Researcher: The target is an HMA domain-containing protein from Flavobacteriaceae, with this sequence: MEQLQTITFGVQGNCGMCKSTIEKSVNSVNGVSNSVWESEKKEIEISFNASKTNETAIHNAIAASGYRTDIVPENEEAYKNLPGCCKYTK

The starting nanobody, numbered sequentially along its chain, is: QVQLQESGGGLVQAGGSLRLSCAASGTDVSKNSSGWYRQAPGKERELVAGILSDGRTAYADSVKGRFTISRDNAKNTVYLQMNSLKPEDTAVYYCAVIIRDEALGGRLNIYWGQGTQVTVSS

Structure prediction before any mutation:
Amino acid sequence: MEQLQTITFGVQGNCGMCKSTIEKSVNSVNGVSNSVWESEKKEIEISFNASKTNETAIHNAIAASGYRTDIVPENEEAYKNLPGCCKYTK
Amino acid sequence: QVQLQESGGGLVQAGGSLRLSCAASGTDVSKNSSGWYRQAPGKERELVAGILSDGRTAYADSVKGRFTISRDNAKNTVYLQMNSLKPEDTAVYYCAVIIRDEALGGRLNIYWGQGTQVTVSS
Repeated sequence: MEQLQTITFGVQGNCGMCKSTIEKSVNSVNGVSNSVWESEKKEIEISFNASKTNETAIHNAIAASGYRTDIVPENEEAYKNLPGCCKYTK
Repeated sequence: QVQLQESGGGLVQAGGSLRLSCAASGTDVSKNSSGWYRQAPGKERELVAGILSDGRTAYADSVKGRFTISRDNAKNTVYLQMNSLKPEDTAVYYCAVIIRDEALGGRLNIYWGQGTQVTVSS
């Protein structure tokens, strides 16, 4: 069953390299069809199949790539491995 | 200055219940995302339950159906109702608020409380 949903939430990032990494991490979650991170607002909009995944899993995937979300802090080791232009002030 | 004061922790037997409270000052919990996190000794701090400014909630799989996050905007307080507690829930529980700083281009700042100990005995 497809249960398509679109959600928006905050994701910290600085640059186009951040955008690429954030979107790639989200798009790799099974059930996500599309994601767009907007750098000025620091928000991501995600379309996904709620029968296959959920918002929590998406937050965790972003945090695991080193980027803080509205409700999940960044993974420390992943953050340390980000390129310098992507390292926001913690 | 943002300050978060957790309360409601303690010792409880397995199967019991506790309600944690996080009283916030210096910020409005109705306009920000907030949540409860826990850290057991030797482990990383993990999300337990979160609530976004628009009211959507998120839970760790290990607590779904047992824990409920809520907030009282009039009291500027976030709650975690913990039912059917297990020894595995033993940890220090931290409240956090994530605040968007518009003056810094929408930067997400996280503020932590000092934590409250929850111990679940078998």

Modeller: Every structure and outcome here comes from computer prediction, not laboratory measurement.

Researcher: What does I110Y, in the binder's CDR3, do?

Modeller: It is predicted to bind far worse. The isoleucine rests against target R68 and P73. The bulkier tyrosine may not fit these surroundings, but the variant has no reliable docking to confirm that.

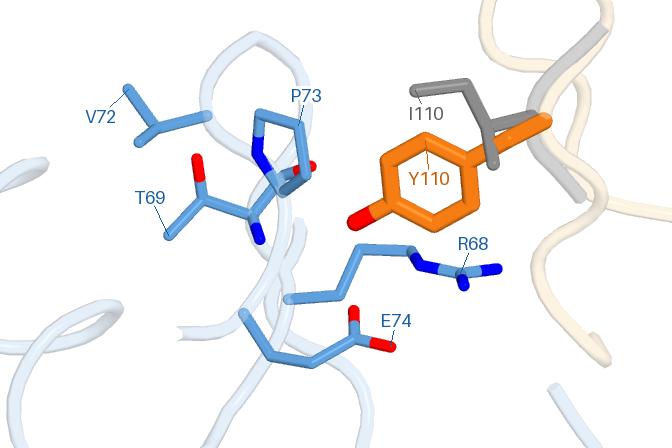
I110Y overlaid on the earlier pose near R68 and P73, with the old side chain gray, the new one orange and target residues blue. These views use one predicted model apiece and draw its polar contacts as dashes; some don't hold up in repeat predictions, and the text doesn't count them.

Researcher: And R100Y, in the same loop?

Modeller: Predicted binding is much weaker, and the binder's placement becomes uncertain. The arginine hydrogen-bonds to the backbone of target K41 and K42, and tyrosine may lack the flexible reach to do the same.

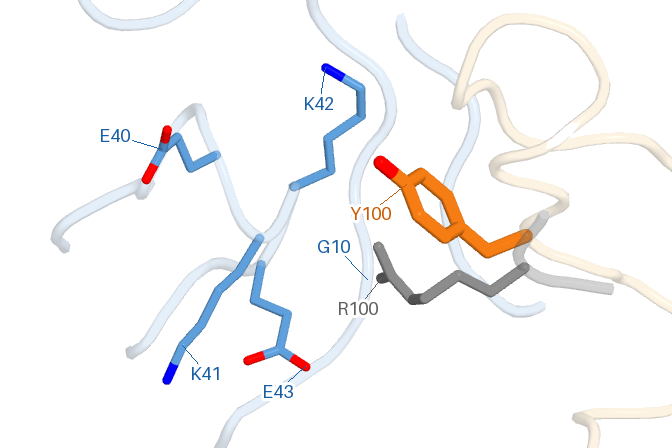
R100Y overlaid on the earlier pose near target K41, K42 and E43.

Researcher: What about R56Y, in CDR2?

Modeller: That too is predicted to bind far worse. The arginine lies against target I7, hydrogen-bonds to the T8 backbone and forms a salt bridge with E55. No dependable pose emerges, but a neutral tyrosine cannot supply that charge pairing.

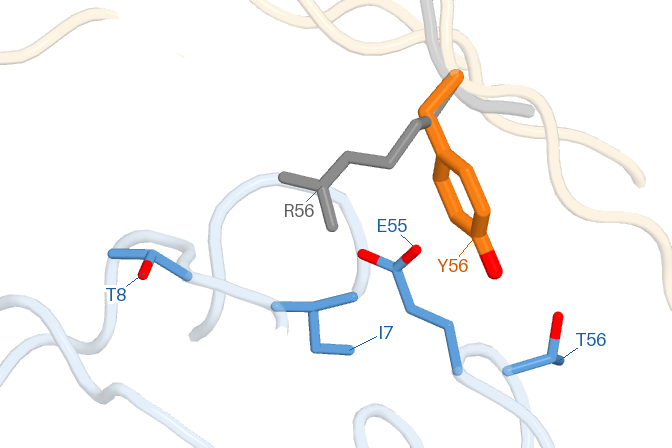
R56Y overlaid on the earlier pose near target I7, T8 and E55.

Researcher: How does L108W fare in CDR3?

Modeller: Modelled binding falls sharply, with no settled docking. The leucine nestles among target G10, V11, Q12 and T69, while its backbone hydrogen-bonds to Q12 and R68. Tryptophan is probably too large for that spot.

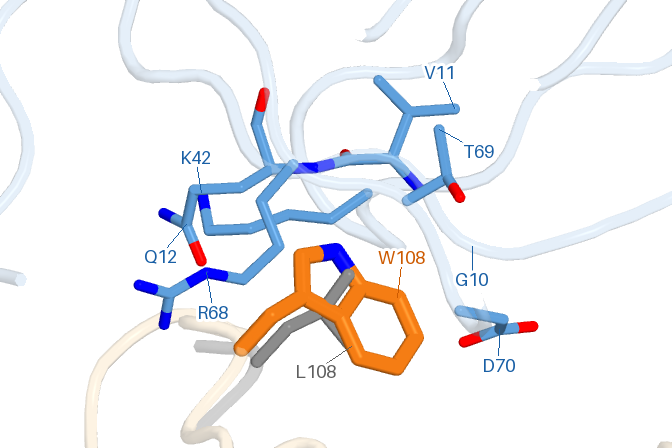
L108W overlaid on the earlier pose near target G10, V11, Q12 and T69.

Researcher: Suppose we combine S33Y+R107L+L108I.

Modeller: The combination is predicted to bind much worse. Originally, S33 in CDR1 meets target D70, binder R107 leans on target Q12 and T89, and L108 fills its niche. The new contacts are uncertain, and no single change can be blamed.

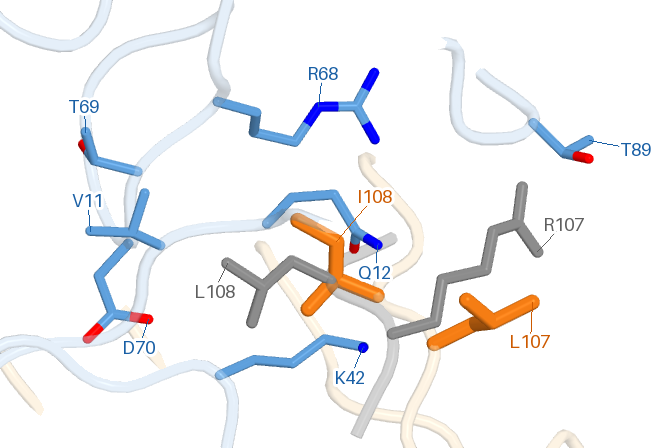
L108I and R107L overlaid on the earlier pose near target V11, Q12, T69 and T89.

Researcher: What happens with S53R, in CDR2?

Modeller: It is predicted to bind better, and joins the best design so far. Neither serine nor arginine contacts the target steadily, so the effect may be indirect. Binder Y37, L52 and L108 gain packing against target I71, D70 and R68 respectively, while binder I98 leaves I71 and L108 stops packing against Q12. These shifts offer no clear explanation.

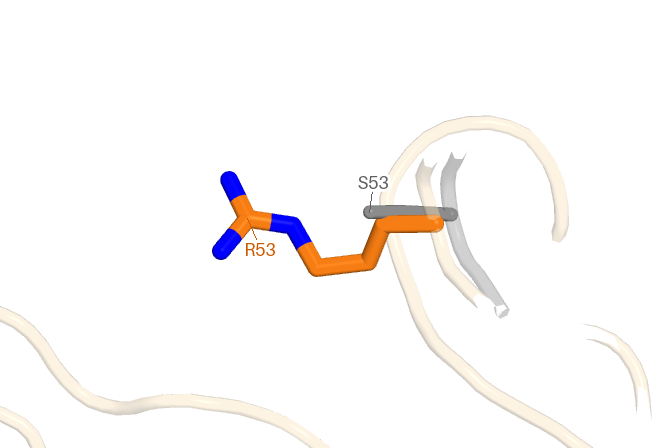
S53R, with no target residue close enough to be drawn.

Researcher: With R53 in place, what does I110Y do?

Modeller: Again it is predicted to bind far worse. Isoleucine's contacts with target R68 and P73 give way to an unresolved docking, so R53 alone does not accommodate the ring.

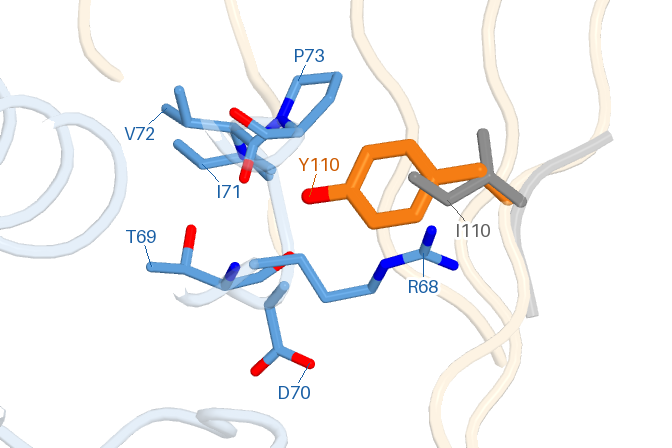
I110Y overlaid on the earlier pose near target R68, I71 and P73.

Researcher: And R56P+Y59P+L108V?

Modeller: Expected binding drops steeply, leaving no trustworthy pose. This removes the salt bridge from R56 to target E55 and shortens L108. Proline also lacks a backbone NH, which could disrupt the backbone hydrogen bond from binder Y59 to target T56. Any of these might contribute.

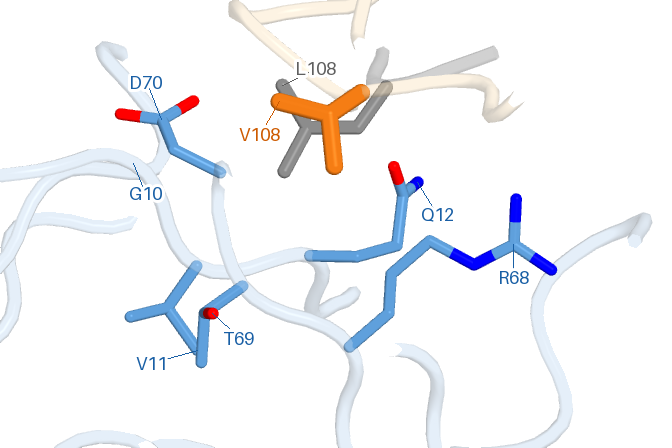
L108V overlaid on the earlier pose near target V11, R68 and T69.

Researcher: How about I110H?

Modeller: Histidine is predicted to bind far worse. Its polar ring may be a poor substitute for isoleucine against target R68 and P73, though its own contacts cannot be established.

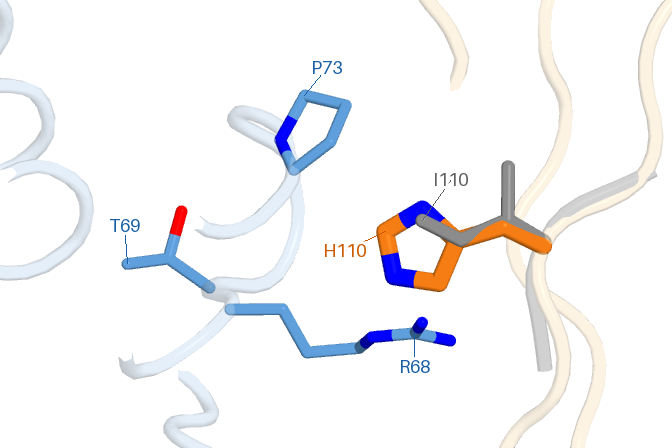
I110H overlaid on the earlier pose near target R68, T69 and P73.

Researcher: What does G106Y do in CDR3?

Modeller: This step is predicted to bind better and is carried forward. Glycine only grazes target Q12 and K42, whereas tyrosine lies against E40, K41 and K42, whose long side chains offer a ring some surface to cover. Salt bridges also appear from binder R53 to target D70 and from binder R100 to target E43, and the backbone of binder G105 hydrogen-bonds to K42. The ring may help seat the whole loop.

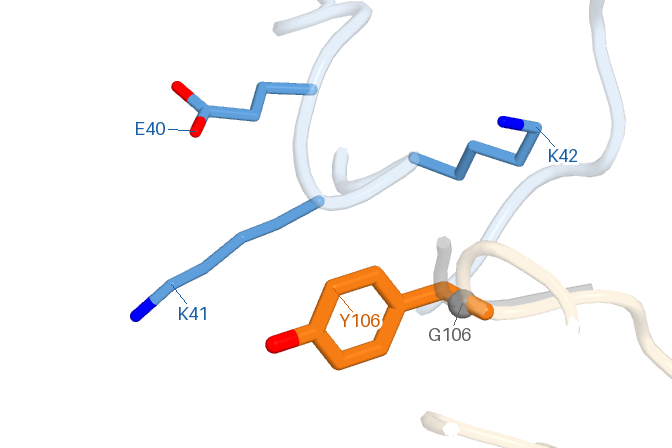
G106Y beside target E40, K41 and K42.

Researcher: And I110Y on top of that?

Modeller: The prediction is once more far worse binding. The design with isoleucine against target R68 and P73 remains ahead, and the tyrosine variant cannot be placed reliably.

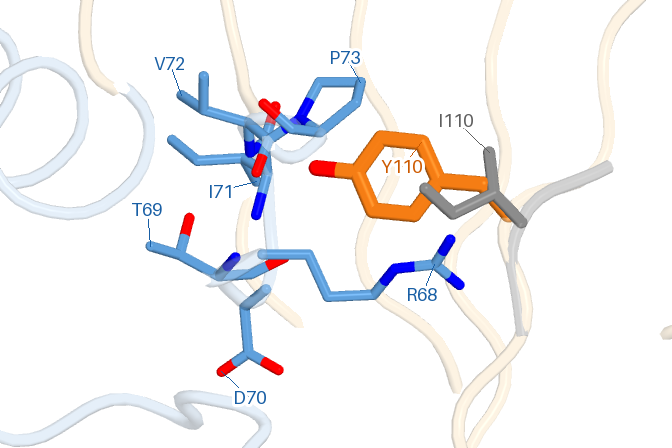
I110Y overlaid on the earlier pose near target R68, V72 and P73.

Researcher: What about S34T+R107Q+I110Y?

Modeller: Together they are predicted to bind better, and all three enter the best design so far. Y110 keeps the contacts with target R68 and P73, extends to I71 and V72, and hydrogen-bonds to the backbone of T69, I71 and V72. In CDR1, T34 only brushes target I71, as serine did. Binder R107 had touched target T89 and bonded to the K90 backbone, while glutamine merely skims Q12 and T89. Binder L108 gains target G10, and Y106 loses K42.

Since I110Y alone was unfavorable, one or both companions presumably let the ring settle, but the contacts don't show how.

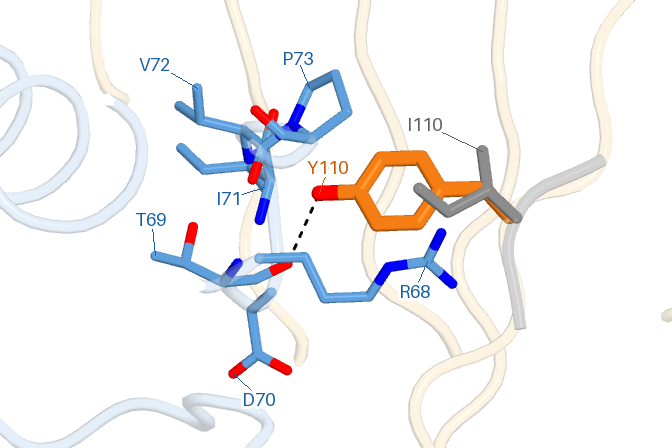
I110Y beside target R68, T69, I71, V72 and P73.

Researcher: What does S33G do?

Modeller: It is predicted to bind far worse, without a credible docking. Glycine removes the side chain beside target D70 and adds backbone flexibility, which might unsettle CDR1.

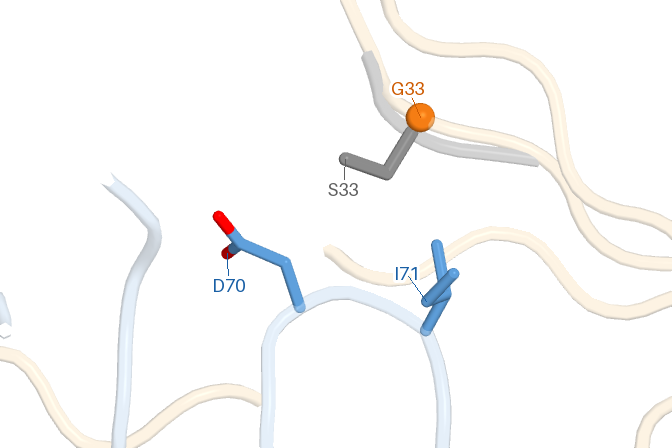
S33G overlaid on the earlier pose near target D70 and I71.

Researcher: And S33K+I51L+L52T?

Modeller: Predicted binding is worse. K33 forms a salt bridge with target D70 and reaches I71, but binder R53 loses its own bridge to D70. In CDR2, L52 had rested on I71 and I51 had grazed it, and neither replacement holds a steady contact. Binder R56 also leaves target I7, although L108 gains Q12 and D70. The new charge pair may merely replace an old one while hydrophobic cover is lost.

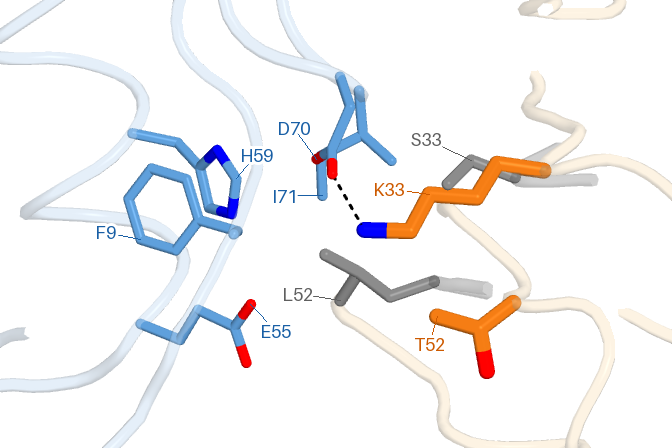
S33K and L52T near target F9, D70 and I71.

Researcher: What if we revert with Y106G+Q107R+Y110I?

Modeller: The reversal is predicted to bind worse. R107 regains a hold on target Q12 and T89, and binder L52 picks up target F9. However, G106 gives up E40 and K41, and I110 retains only R68 and P73. The links from binder R100 to E43 and G105 to K42 also vanish. The losses apparently outweigh the gains.

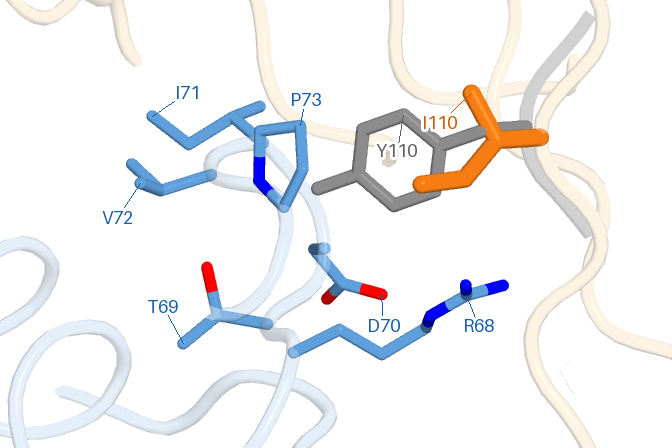
Y110I beside target R68, I71, V72 and P73.

Researcher: How does A58Y+R100Y+Y110L do?

Modeller: It is predicted to bind far worse. In CDR2, where alanine hardly reached the target, Y58 meets E55, T56, H59 and I71, hydrogen-bonding to E55 and H59. But Y100, though still bonded to the K41 backbone, loses the E43 salt bridge, and L110 keeps only R68 and P73. Binder L47, Y59 and D61 also lose their links to target V72, T56 and N54. One well-connected new residue does not guarantee a better interface.

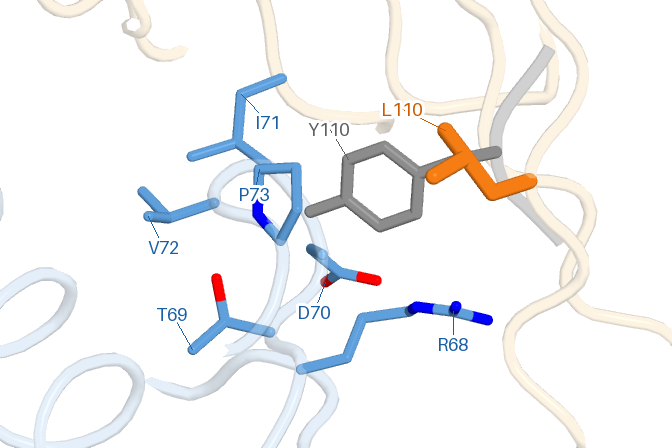
Y110L beside target R68, I71, V72 and P73.

Researcher: What about Y59T, in CDR2?

Modeller: Predicted binding is about the same, so tyrosine stays. The hydrogen bond to target T56 comes from the binder's backbone, and threonine preserves it. Binder S33 loses contact with target D70 at no evident cost, so that contact alone is unlikely to explain S33G.

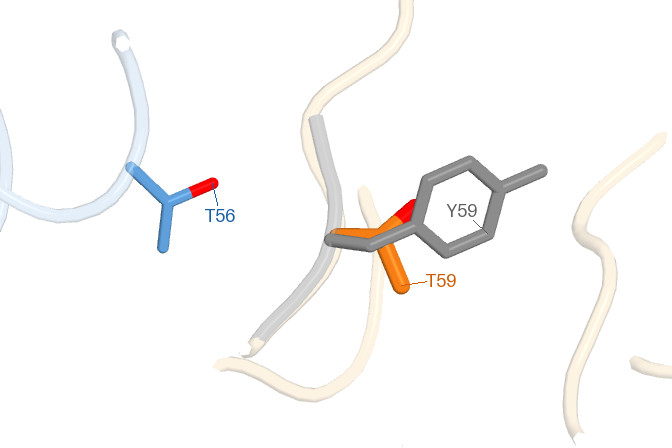
Y59T beside target T56.

Researcher: And I98V, in CDR3?

Modeller: Modelled binding is essentially unchanged, and isoleucine is retained. Both branched side chains sit against target D70, so the extra carbon seems dispensable.

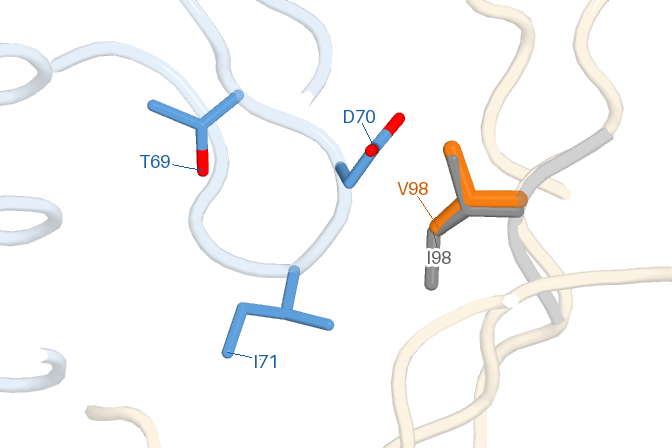
I98V beside target T69, D70 and I71.

Researcher: What does Y110Q do?

Modeller: It is predicted to bind worse. Glutamine still touches target R68 and P73, but loses the packing against I71 and V72 and the hydrogen bonds to the target backbone. Binder Y106 also slips off target E40. As a lone change, this supports a contribution from the tyrosine itself in this background.

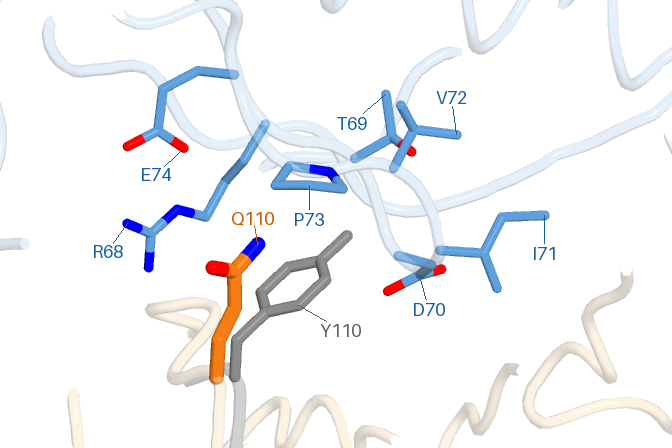
Y110Q beside target R68, T69, I71, V72 and P73.

Researcher: Which design comes out best overall?

Modeller: The one carrying S34T+S53R+G106Y+R107Q+I110Y, which is predicted to bind far better than the start, with a confidently modelled interface: QVQLQESGGGLVQAGGSLRLSCAASGTDVSKNSTGWYRQAPGKERELVAGILRDGRTAYADSVKGRFTISRDNAKNTVYLQMNSLKPEDTAVYYCAVIIRDEALGYQLNYYWGQGTQVTVSS

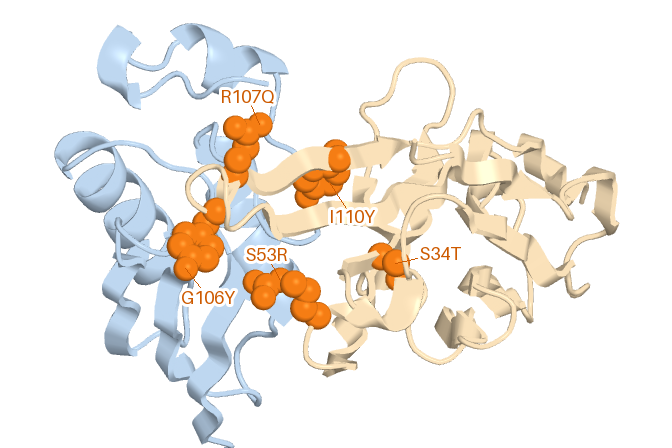
The final complex, with the target pale blue, the binder pale orange and side chains that differ from the start as orange spheres.

Researcher: So what does this target want from a binder?

Modeller: The predictions favor covering the target loop from R68 to P73 with hydrophobic and aromatic side chains: binder L52, L108 and Y110, supported by framework Y37, L47 and W112. Leucine suits position 108, where it also meets target G10 and V11. Tyrosine at 110 adds hydrogen bonds to the target backbone, but is favored only alongside T34 and Q107, whose roles remain unseparated.

Around that core, they favor arginines at binder 53, 56 and 100, facing target D70, E55 and E43, and tyrosine at 106 against E40 and K41. Position 59 tolerates threonine and 98 tolerates valine. They disfavor tyrosine at 56 or 100, tryptophan at 108, glycine at 33, histidine or glutamine at 110, and combinations that gain new contacts at the expense of established ones.